Q: The target is the NIPSNAP protein from Paraburkholderia: MFYELRTYICTPGRLHAVAERFEHPVLGIFHELGIQTIGFWTTEADSKSELIYLLKWNSEAERAEKMGAFLKDPRWLEAKLSSERDGPIVESFSAKTLTPTTFSALR

The starting nanobody, numbered sequentially, is: QVQLQESGGGLVEAGGSLRLSCLGSGLNPGFLLEGWFRQAPGKEREFVASILADNGRTNYADSVKGRFTISRDNAKNTVYLQMSSLKPEDTAVYYCAGINKEGQVVWGQGTQVTVSS

A model of the two together, with the target as the first chain:
């Protein structure tokens, strides 16, 4: 079991578009696939707008299977094409796998 | 470096038909999803139709349902938009687009369709 912290650095002025795409359809697809979401956050610092979210995985096999299914979901593909009709809305993406400490409330 | 090239635009009378073609070319030819968008003067680019590569499932905007048909010829790496019962409101620049296997969005340069009354 591990957590995954995913960070989207948004194209300037497009944080709202990124958040909207997560709200519809991404969260619905995550729910249907059984992807465990811990939380979604936004932040602005040093001229950057970011959308950050935390997922929980029971195994790497689960992550590979469910993320693979998500990336091929027709609703995701259509939303990505439509939301990016005027150019990309995400400049860059990073992910970190996290192991909880013994003192973490999330274990 | 996938490229998309539209063709088949032109002038047509209301009630007429027209077929647009979208040829995919380059070193990276596969698509997960392909589709058509259009943009009328002074308006935002809007969705028209899409087709999934893996099972051929299609989706259409309400404004074109029953009049437009999207299809794909895999051997020619070409997506078509068959437009029938054309109306002056269908006048726009039509853009082909797709999502490649790397998850990148690719756009064509557009082709003008003009429907005269």
């Amino acid at each position: 079991m591990f957590y995954e912290l995913r960070t989207y650095i948004c194209t300037p002025g497009r944080l709202h578009a990124v958040a909207e795409r997560f709200e519809h359809p991404v969260l619905g697809i995550f729910h249907e696939l059984g992807i465990q979401t811990i939380g979604f956050w936004t932040t602005e610092a040093d001229s950057k707008s970011e959308l950050i979210y935390l997922l929980k995985w029971n195994s790497e096999a689960e992550r590979a299977e469910k993320m693979g299914a998500f990336l091929k979901d027709p609703r995701w593909l259509e939303a990505k094409l439509s939301s990016e009709r005027d150019g990309p809305i995400v400049e860059s993406f990073s992910a970190k796998t996290l192991t909880p400490t013994t003192f973490s409330a999330l274990r | 470096q996938v490229q998309l090239q539209e063709s088949g635009g032109g002038l047509v009378e209301a009630g007429g038909s027209l077929r647009l073609s979208c040829l995919g070319s380059g070193l990276n030819p596969g698509f997960l999803l392909e589709g058509w968008f259009r943009q009328a003067p002074g308006k935002e680019r809007e969705f028209v139709a899409s087709i999934l590569a893996d099972n051929g499932r299609t989706n259409y905007a309400d404004s074109v349902k029953g009049r437009f048909t999207i299809s794909r010829d895999n051997a020619k790496n070409t997506v078509y938009l068959q437009m029938s019962s054309l109306k002056p409101e269908d006048t726009a620049v039509y853009y082909c687009a797709g999502i490649n296997k790397e998850g990148q969005v690719v756009w064509g340069q557009g082709t003008q369709v003009t429907v005269s009354s």

A: All structures and outcomes here come from computed predictions, not from measurements of binding.

Q: What does L32I+L33W+V105I do to the nanobody?

A: It is predicted to be severely damaging. In the parent sequence, CDR1's Leu32 and Leu33 meet target Leu77, with Leu33 also reaching Glu78 and Leu81, while CDR3's Val105 rests against target Lys80, Leu81 and Glu84. No reliable binding arrangement emerges after the edits, perhaps because tryptophan is too bulky for this helical surface.

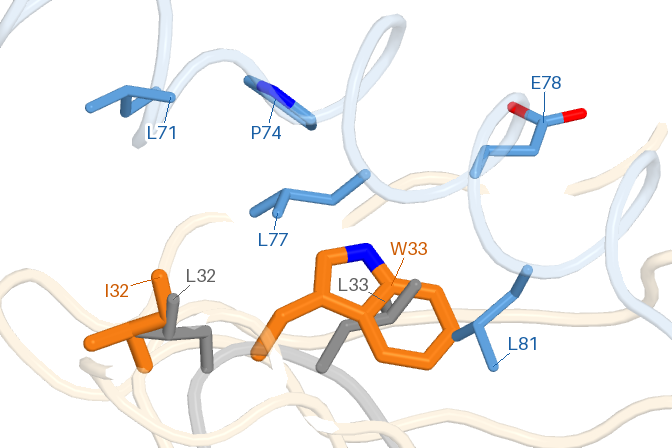
L33W and L32I near target Leu77, Glu78 and Leu81, with old side chains gray, new ones orange and target residues blue. Each close-up shows one of several predicted models, with close polar atoms joined by dashes; only those that persist from model to model count as bonds in the text.

Q: How about R57H+V105I?

A: This design is predicted to be damaging. CDR2's Arg57 has no consistent partner, and histidine only grazes target Pro74. Ile105 keeps valine's contacts, and framework Trp107 gains target Leu81, so the contacts do not explain the decline.

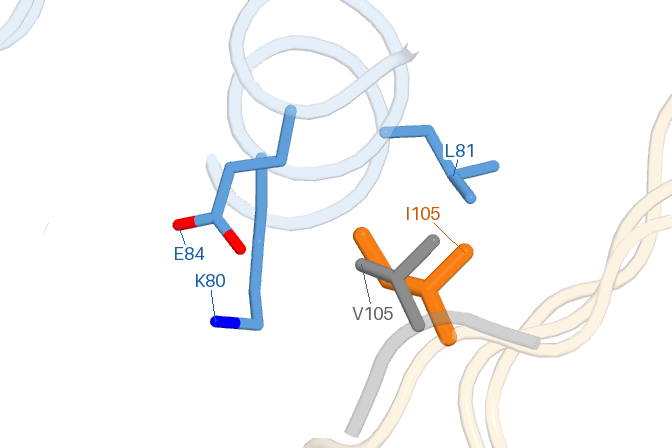
V105I beside target Lys80, Leu81 and Glu84.

Q: And R57H+N59L+I99F?

A: The predicted effect is very damaging. CDR2's Asn59 originally brushes target Glu78, and CDR3's Ile99 nestles among target Leu77, Lys80 and Leu81. The variant has no dependable placement. A rigid ring at 99 may fit poorly, though the CDR2 edits could contribute.

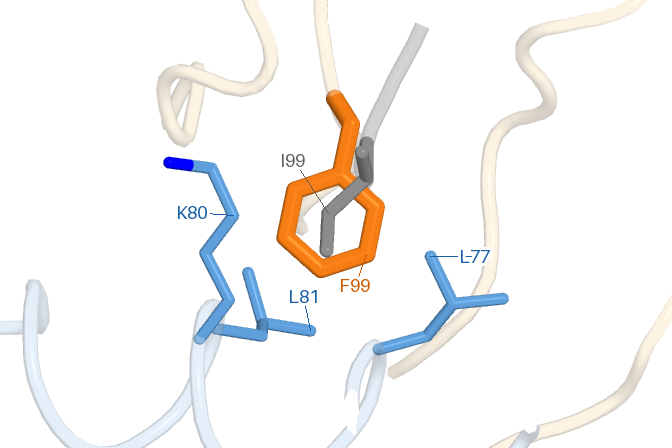
I99F laid onto the parent's pose, near target Leu77, Lys80 and Leu81.

Q: What happens with L33G+L52T?

A: It is predicted to be damaging. Gly33 hardly reaches target Leu77, and the binder shifts. CDR2's Thr52 keeps leucine's contact with target Pro74 and adds Lys72, which also forms a salt bridge with binder Asp54. Binder Phe47 gains target Glu78, but Leu32 and Arg45 lose target Leu77 and Arg85, respectively. The gains apparently cannot replace the lost packing.

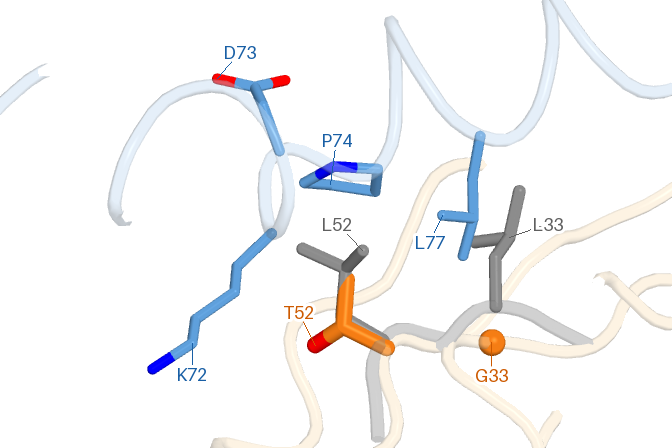
L52T and L33G near target Lys72, Pro74 and Leu77, with the old binder laid onto the new pose.

Q: How does L33I+N59K fare?

A: It is predicted to be advantageous and becomes the parent sequence. Ile33 holds target Leu77 and Glu78, although it and binder Ala97 lose target Leu81. Lys59 turns a glancing contact into a salt bridge with target Glu78. That charge pairing plausibly helps, but neither edit is tested alone.

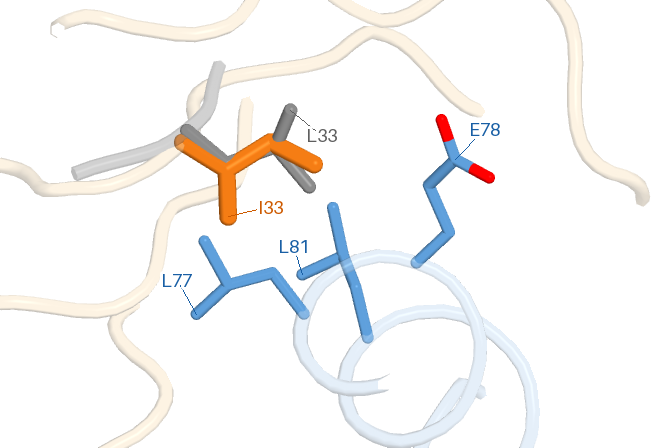
L33I beside target Leu77, Glu78 and Leu81.

Q: What about G35S+I99W?

A: Here the prediction is strongly damaging. CDR1's Gly35 has no regular target contact, whereas Ile99 sits in the middle of the interface. With both enlarged, no convincing complex forms, again suggesting that an aromatic ring crowds position 99.

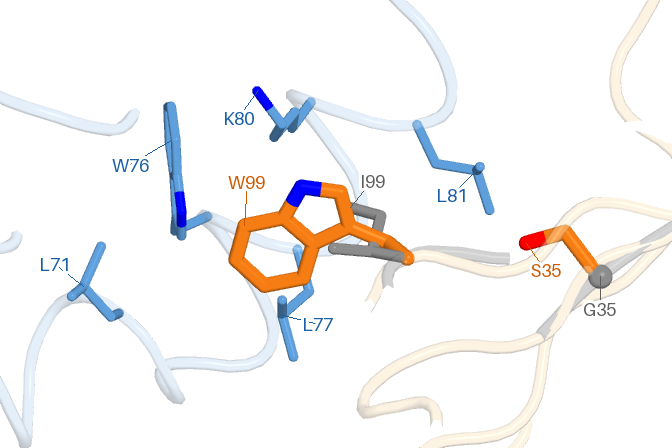
I99W and G35S laid onto the parent's pose, near target Leu77, Lys80 and Leu81.

Q: What comes of G30N+K59N+I99V?

A: The combination is predicted to be damaging. Position 30 in CDR1 stays clear of the target, and Val99 keeps isoleucine's partners. Asn59 gives up the salt bridge to target Glu78, the most visible loss and a possible cause.

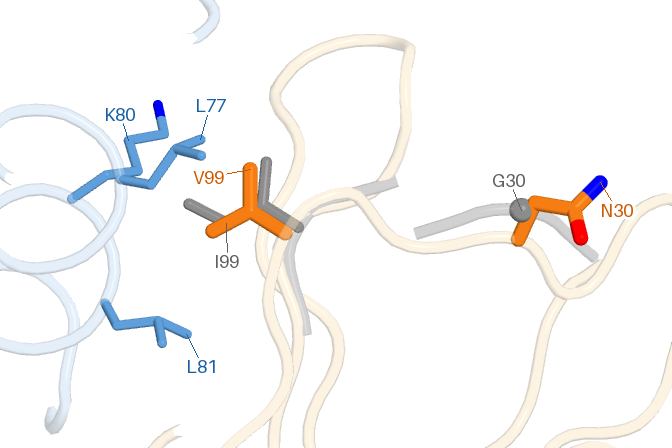
I99V and G30N, with target Leu77, Lys80 and Leu81.

Q: And K101L+G103Q, both in CDR3?

A: This pair is predicted to be advantageous and is carried forward. Neither residue at 101 engages the target steadily. Gly103 only skims target Lys80, but Gln103 lies against target Leu71 and hydrogen-bonds to its backbone and to Trp76, with a further backbone hydrogen bond involving Lys80. Glutamine's reach and its amide, both donor and acceptor, probably explain the gain, though Leu101 may contribute.

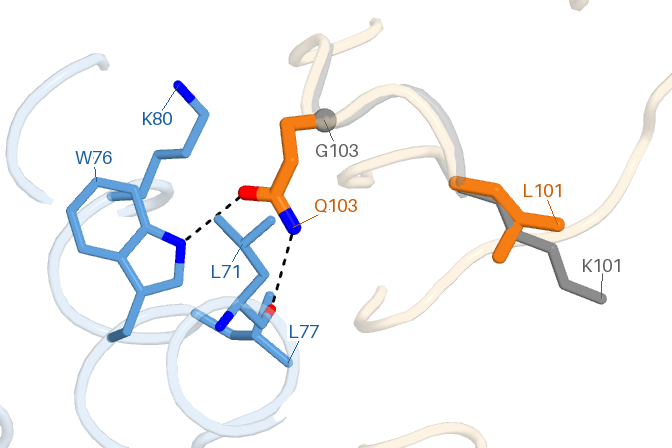
G103Q and K101L, with target Leu71, Trp76 and Lys80.

Q: What does L32T+G35L+R57A do?

A: It is predicted to be highly damaging, leaving no trustworthy pose. In the current parent sequence, Arg57 touches target Pro74 and forms a salt bridge with Glu78, which alanine cannot do. Thr32 offers target Leu77 less nonpolar surface, and Leu35 adds bulk where glycine just reaches target Leu81. Any of these could matter.

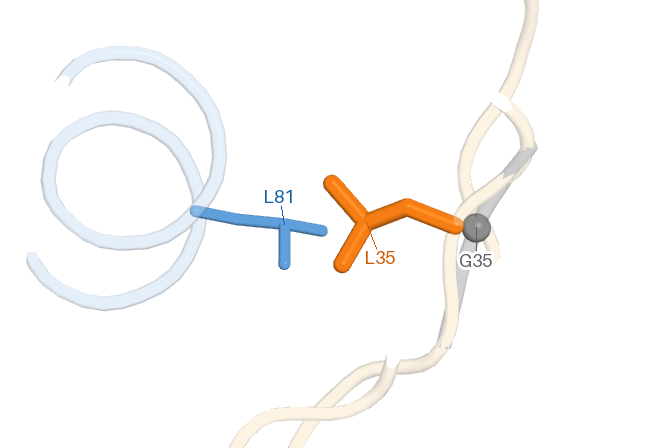
G35L laid onto the parent's pose, near target Leu81.

Q: How about L32P+I33S+I99V?

A: A heavily damaging result is predicted. Small, polar Ser33 keeps only target Leu77, whereas this parent's Ile33 also reaches Glu78 and Leu81. Pro32 and Val99 retain their partners, and Val105 gains target Leu81. Thinner packing at 33 and proline's constraint on the loop are both plausible causes.

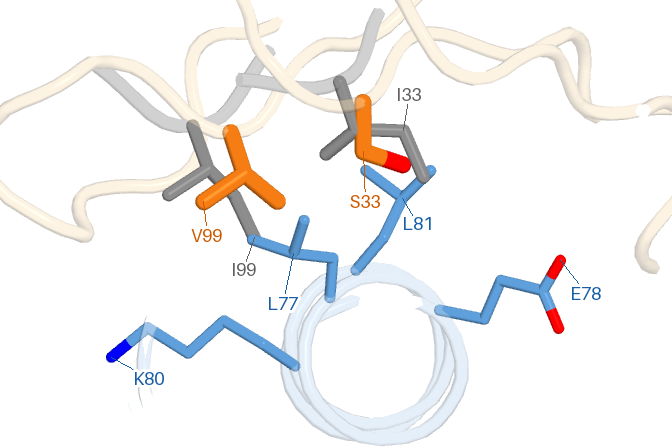
I99V and I33S near target Leu77, Glu78, Lys80 and Leu81.

Q: And R57E+I99F?

A: This is predicted to be very damaging, and the binder's placement becomes uncertain. Glu57 replaces the positive partner of target Glu78 with a like charge, while Phe99 again brings a ring to target Leu77 and Leu81. Repulsion, crowding or both may be responsible.

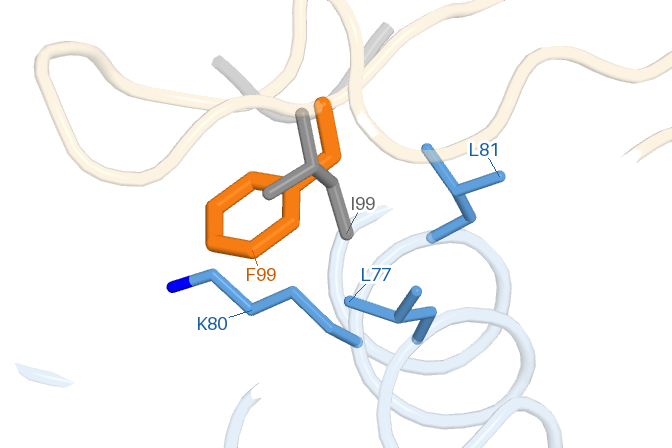
I99F near target Leu77, Lys80 and Leu81.

Q: What happens with I33V+L52F?

A: The design is predicted to be damaging. The shorter Val33 keeps target Leu77 and Leu81 but loses Glu78, while Phe52 adds target Leu77 to its Pro74 contact. The larger ring may fit awkwardly or fail to make up for the trimming at 33.

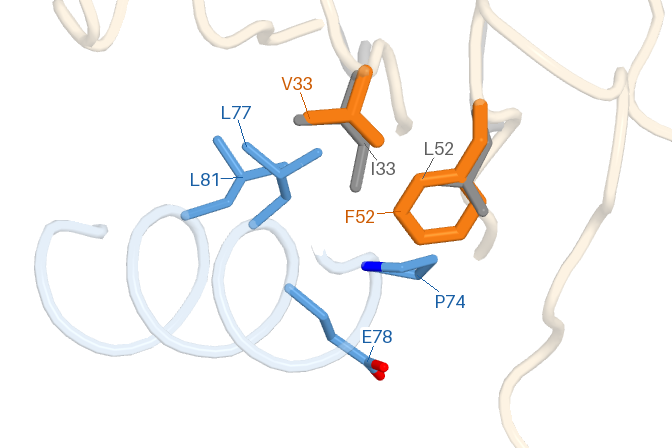
I33V and L52F near target Pro74, Leu77, Glu78 and Leu81.

Q: What about E34R+L52I+I99V?

A: These edits are predicted to be advantageous and give the next parent sequence. Ile52 spans target Pro74 and Leu77, where leucine meets only Pro74. CDR1's Arg34 brushes target Leu81, while glutamate has no steady partner. Val99 keeps target Leu77 and Leu81 but drops Lys80. Binder Lys59 loses its salt bridge, and Arg45 a backbone hydrogen bond with target Arg85. A snugger fit at 52 may help, but the contacts only partly explain the gain.

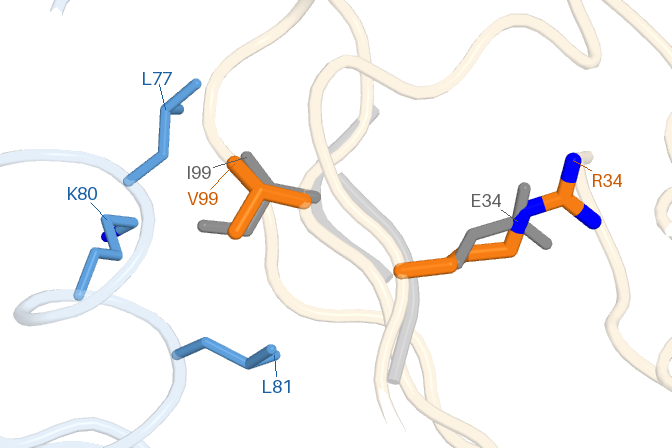
I99V and E34R near target Leu77, Lys80 and Leu81.

Q: How does I33Q+I52G fare?

A: It is predicted to be severely damaging. Gln33 retains only target Leu77, and Gly52 loses both target Pro74 and Leu77. Lys59 regains its salt bridge with target Glu78, which suggests that this charge pair cannot replace hydrophobic packing.

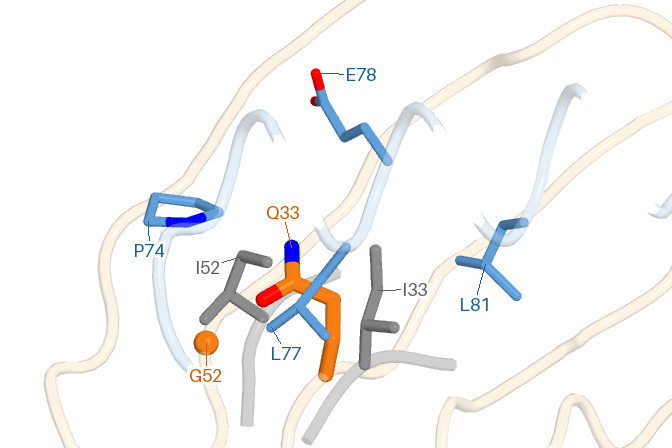
I33Q and I52G near target Pro74, Leu77, Glu78 and Leu81.

Q: And G35D+K59R?

A: The predicted outcome is damaging. Arg59 adds a salt bridge to lysine's contact with target Glu78, but Asp35, lying against target Leu81, puts a negative charge near that same glutamate. Val105 gains target Leu81, while framework Phe37 loses target Ser82 and Arg85, and Ile52 loses Leu77. Repulsion and lost packing probably outweigh the bridge.

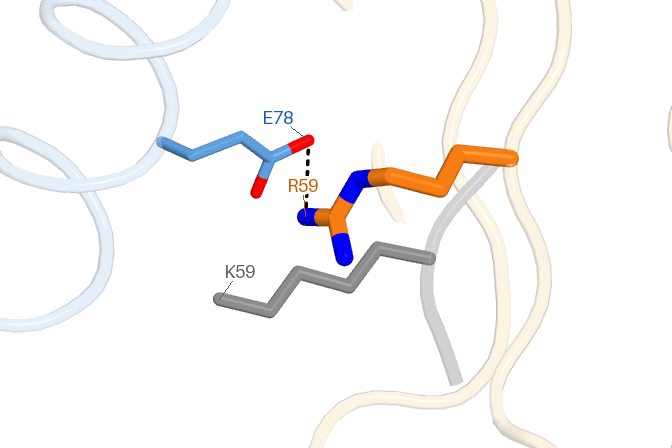
K59R beside target Glu78.

Q: What does L32P+I33L do?

A: It is predicted to be strongly damaging. Both positions keep their partners and Val105 gains target Leu81, but Ile52 loses target Leu77 and framework Glu44 approaches the like-charged target Asp86. Since leucine at 33 supports the starting interface, proline is the likelier cause, perhaps by distorting CDR1.

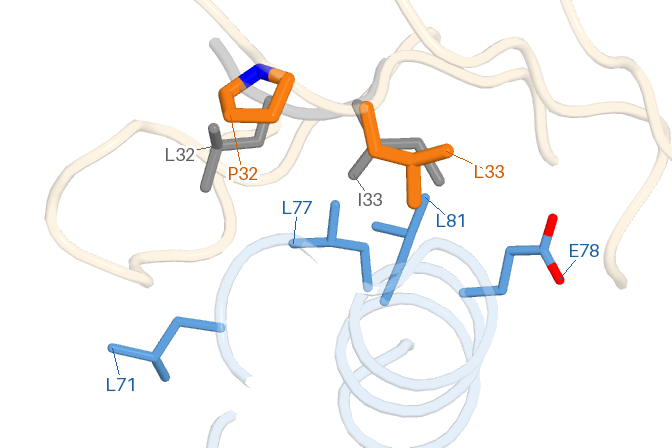
I33L and L32P near target Leu77, Glu78 and Leu81.

Q: What comes of I52L+V99L+Q103V?

A: This too is predicted to be very damaging. Val103 touches only target Lys80, losing glutamine's hydrogen bonds, and Leu52 lets go of target Leu77. Leu99 gains target Lys80 as Val105 loses it. Binder Arg45 recovers its backbone hydrogen bond, but Arg57 loses its salt bridge. The missing network at 103 is a likely contributor.

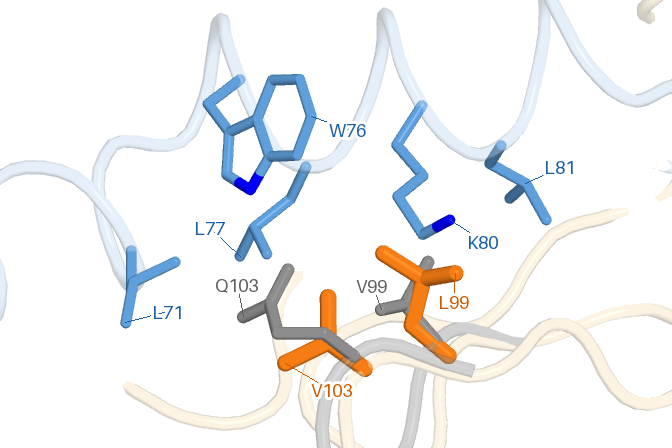
V99L and Q103V near target Leu71, Trp76, Leu77, Lys80 and Leu81.

Q: Which design is best overall?

A: The one carrying L33I+E34R+L52I+N59K+I99V+K101L+G103Q, which is predicted to be highly advantageous relative to the start and has a confidently modelled interface: QVQLQESGGGLVEAGGSLRLSCLGSGLNPGFLIRGWFRQAPGKEREFVASIIADNGRTKYADSVKGRFTISRDNAKNTVYLQMSSLKPEDTAVYYCAGVNLEQQVVWGQGTQVTVSS

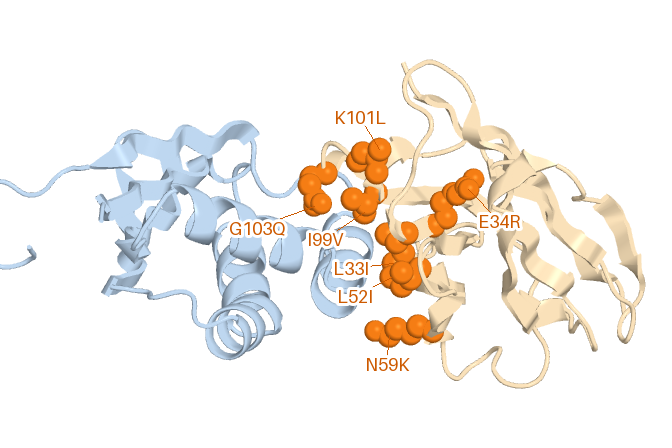
The final complex, with the target pale blue, the binder pale orange and side chains that differ from the start as orange spheres.

Q: What does this target want from a binder?

A: The predictions favor aliphatic side chains over target Pro74, Leu77 and Leu81: leucine at binder position 32, isoleucine at 33 and 52, and valine or isoleucine at 99. Around these, they favor Gln103 for hydrogen bonds to target Leu71, Trp76 and Lys80, and positive residues at 57 and 59 near target Glu78, although a salt bridge from 59 is dispensable. Binder Phe37, Val105 and Trp107 extend the packing along target Lys80 to Arg85.

With the caution that these edits come in combinations, the predictions argue against aromatics at 99, proline at 32, small, polar or very bulky residues at 33, shrinking 52, replacing Gly35, and negative charge near target Glu78.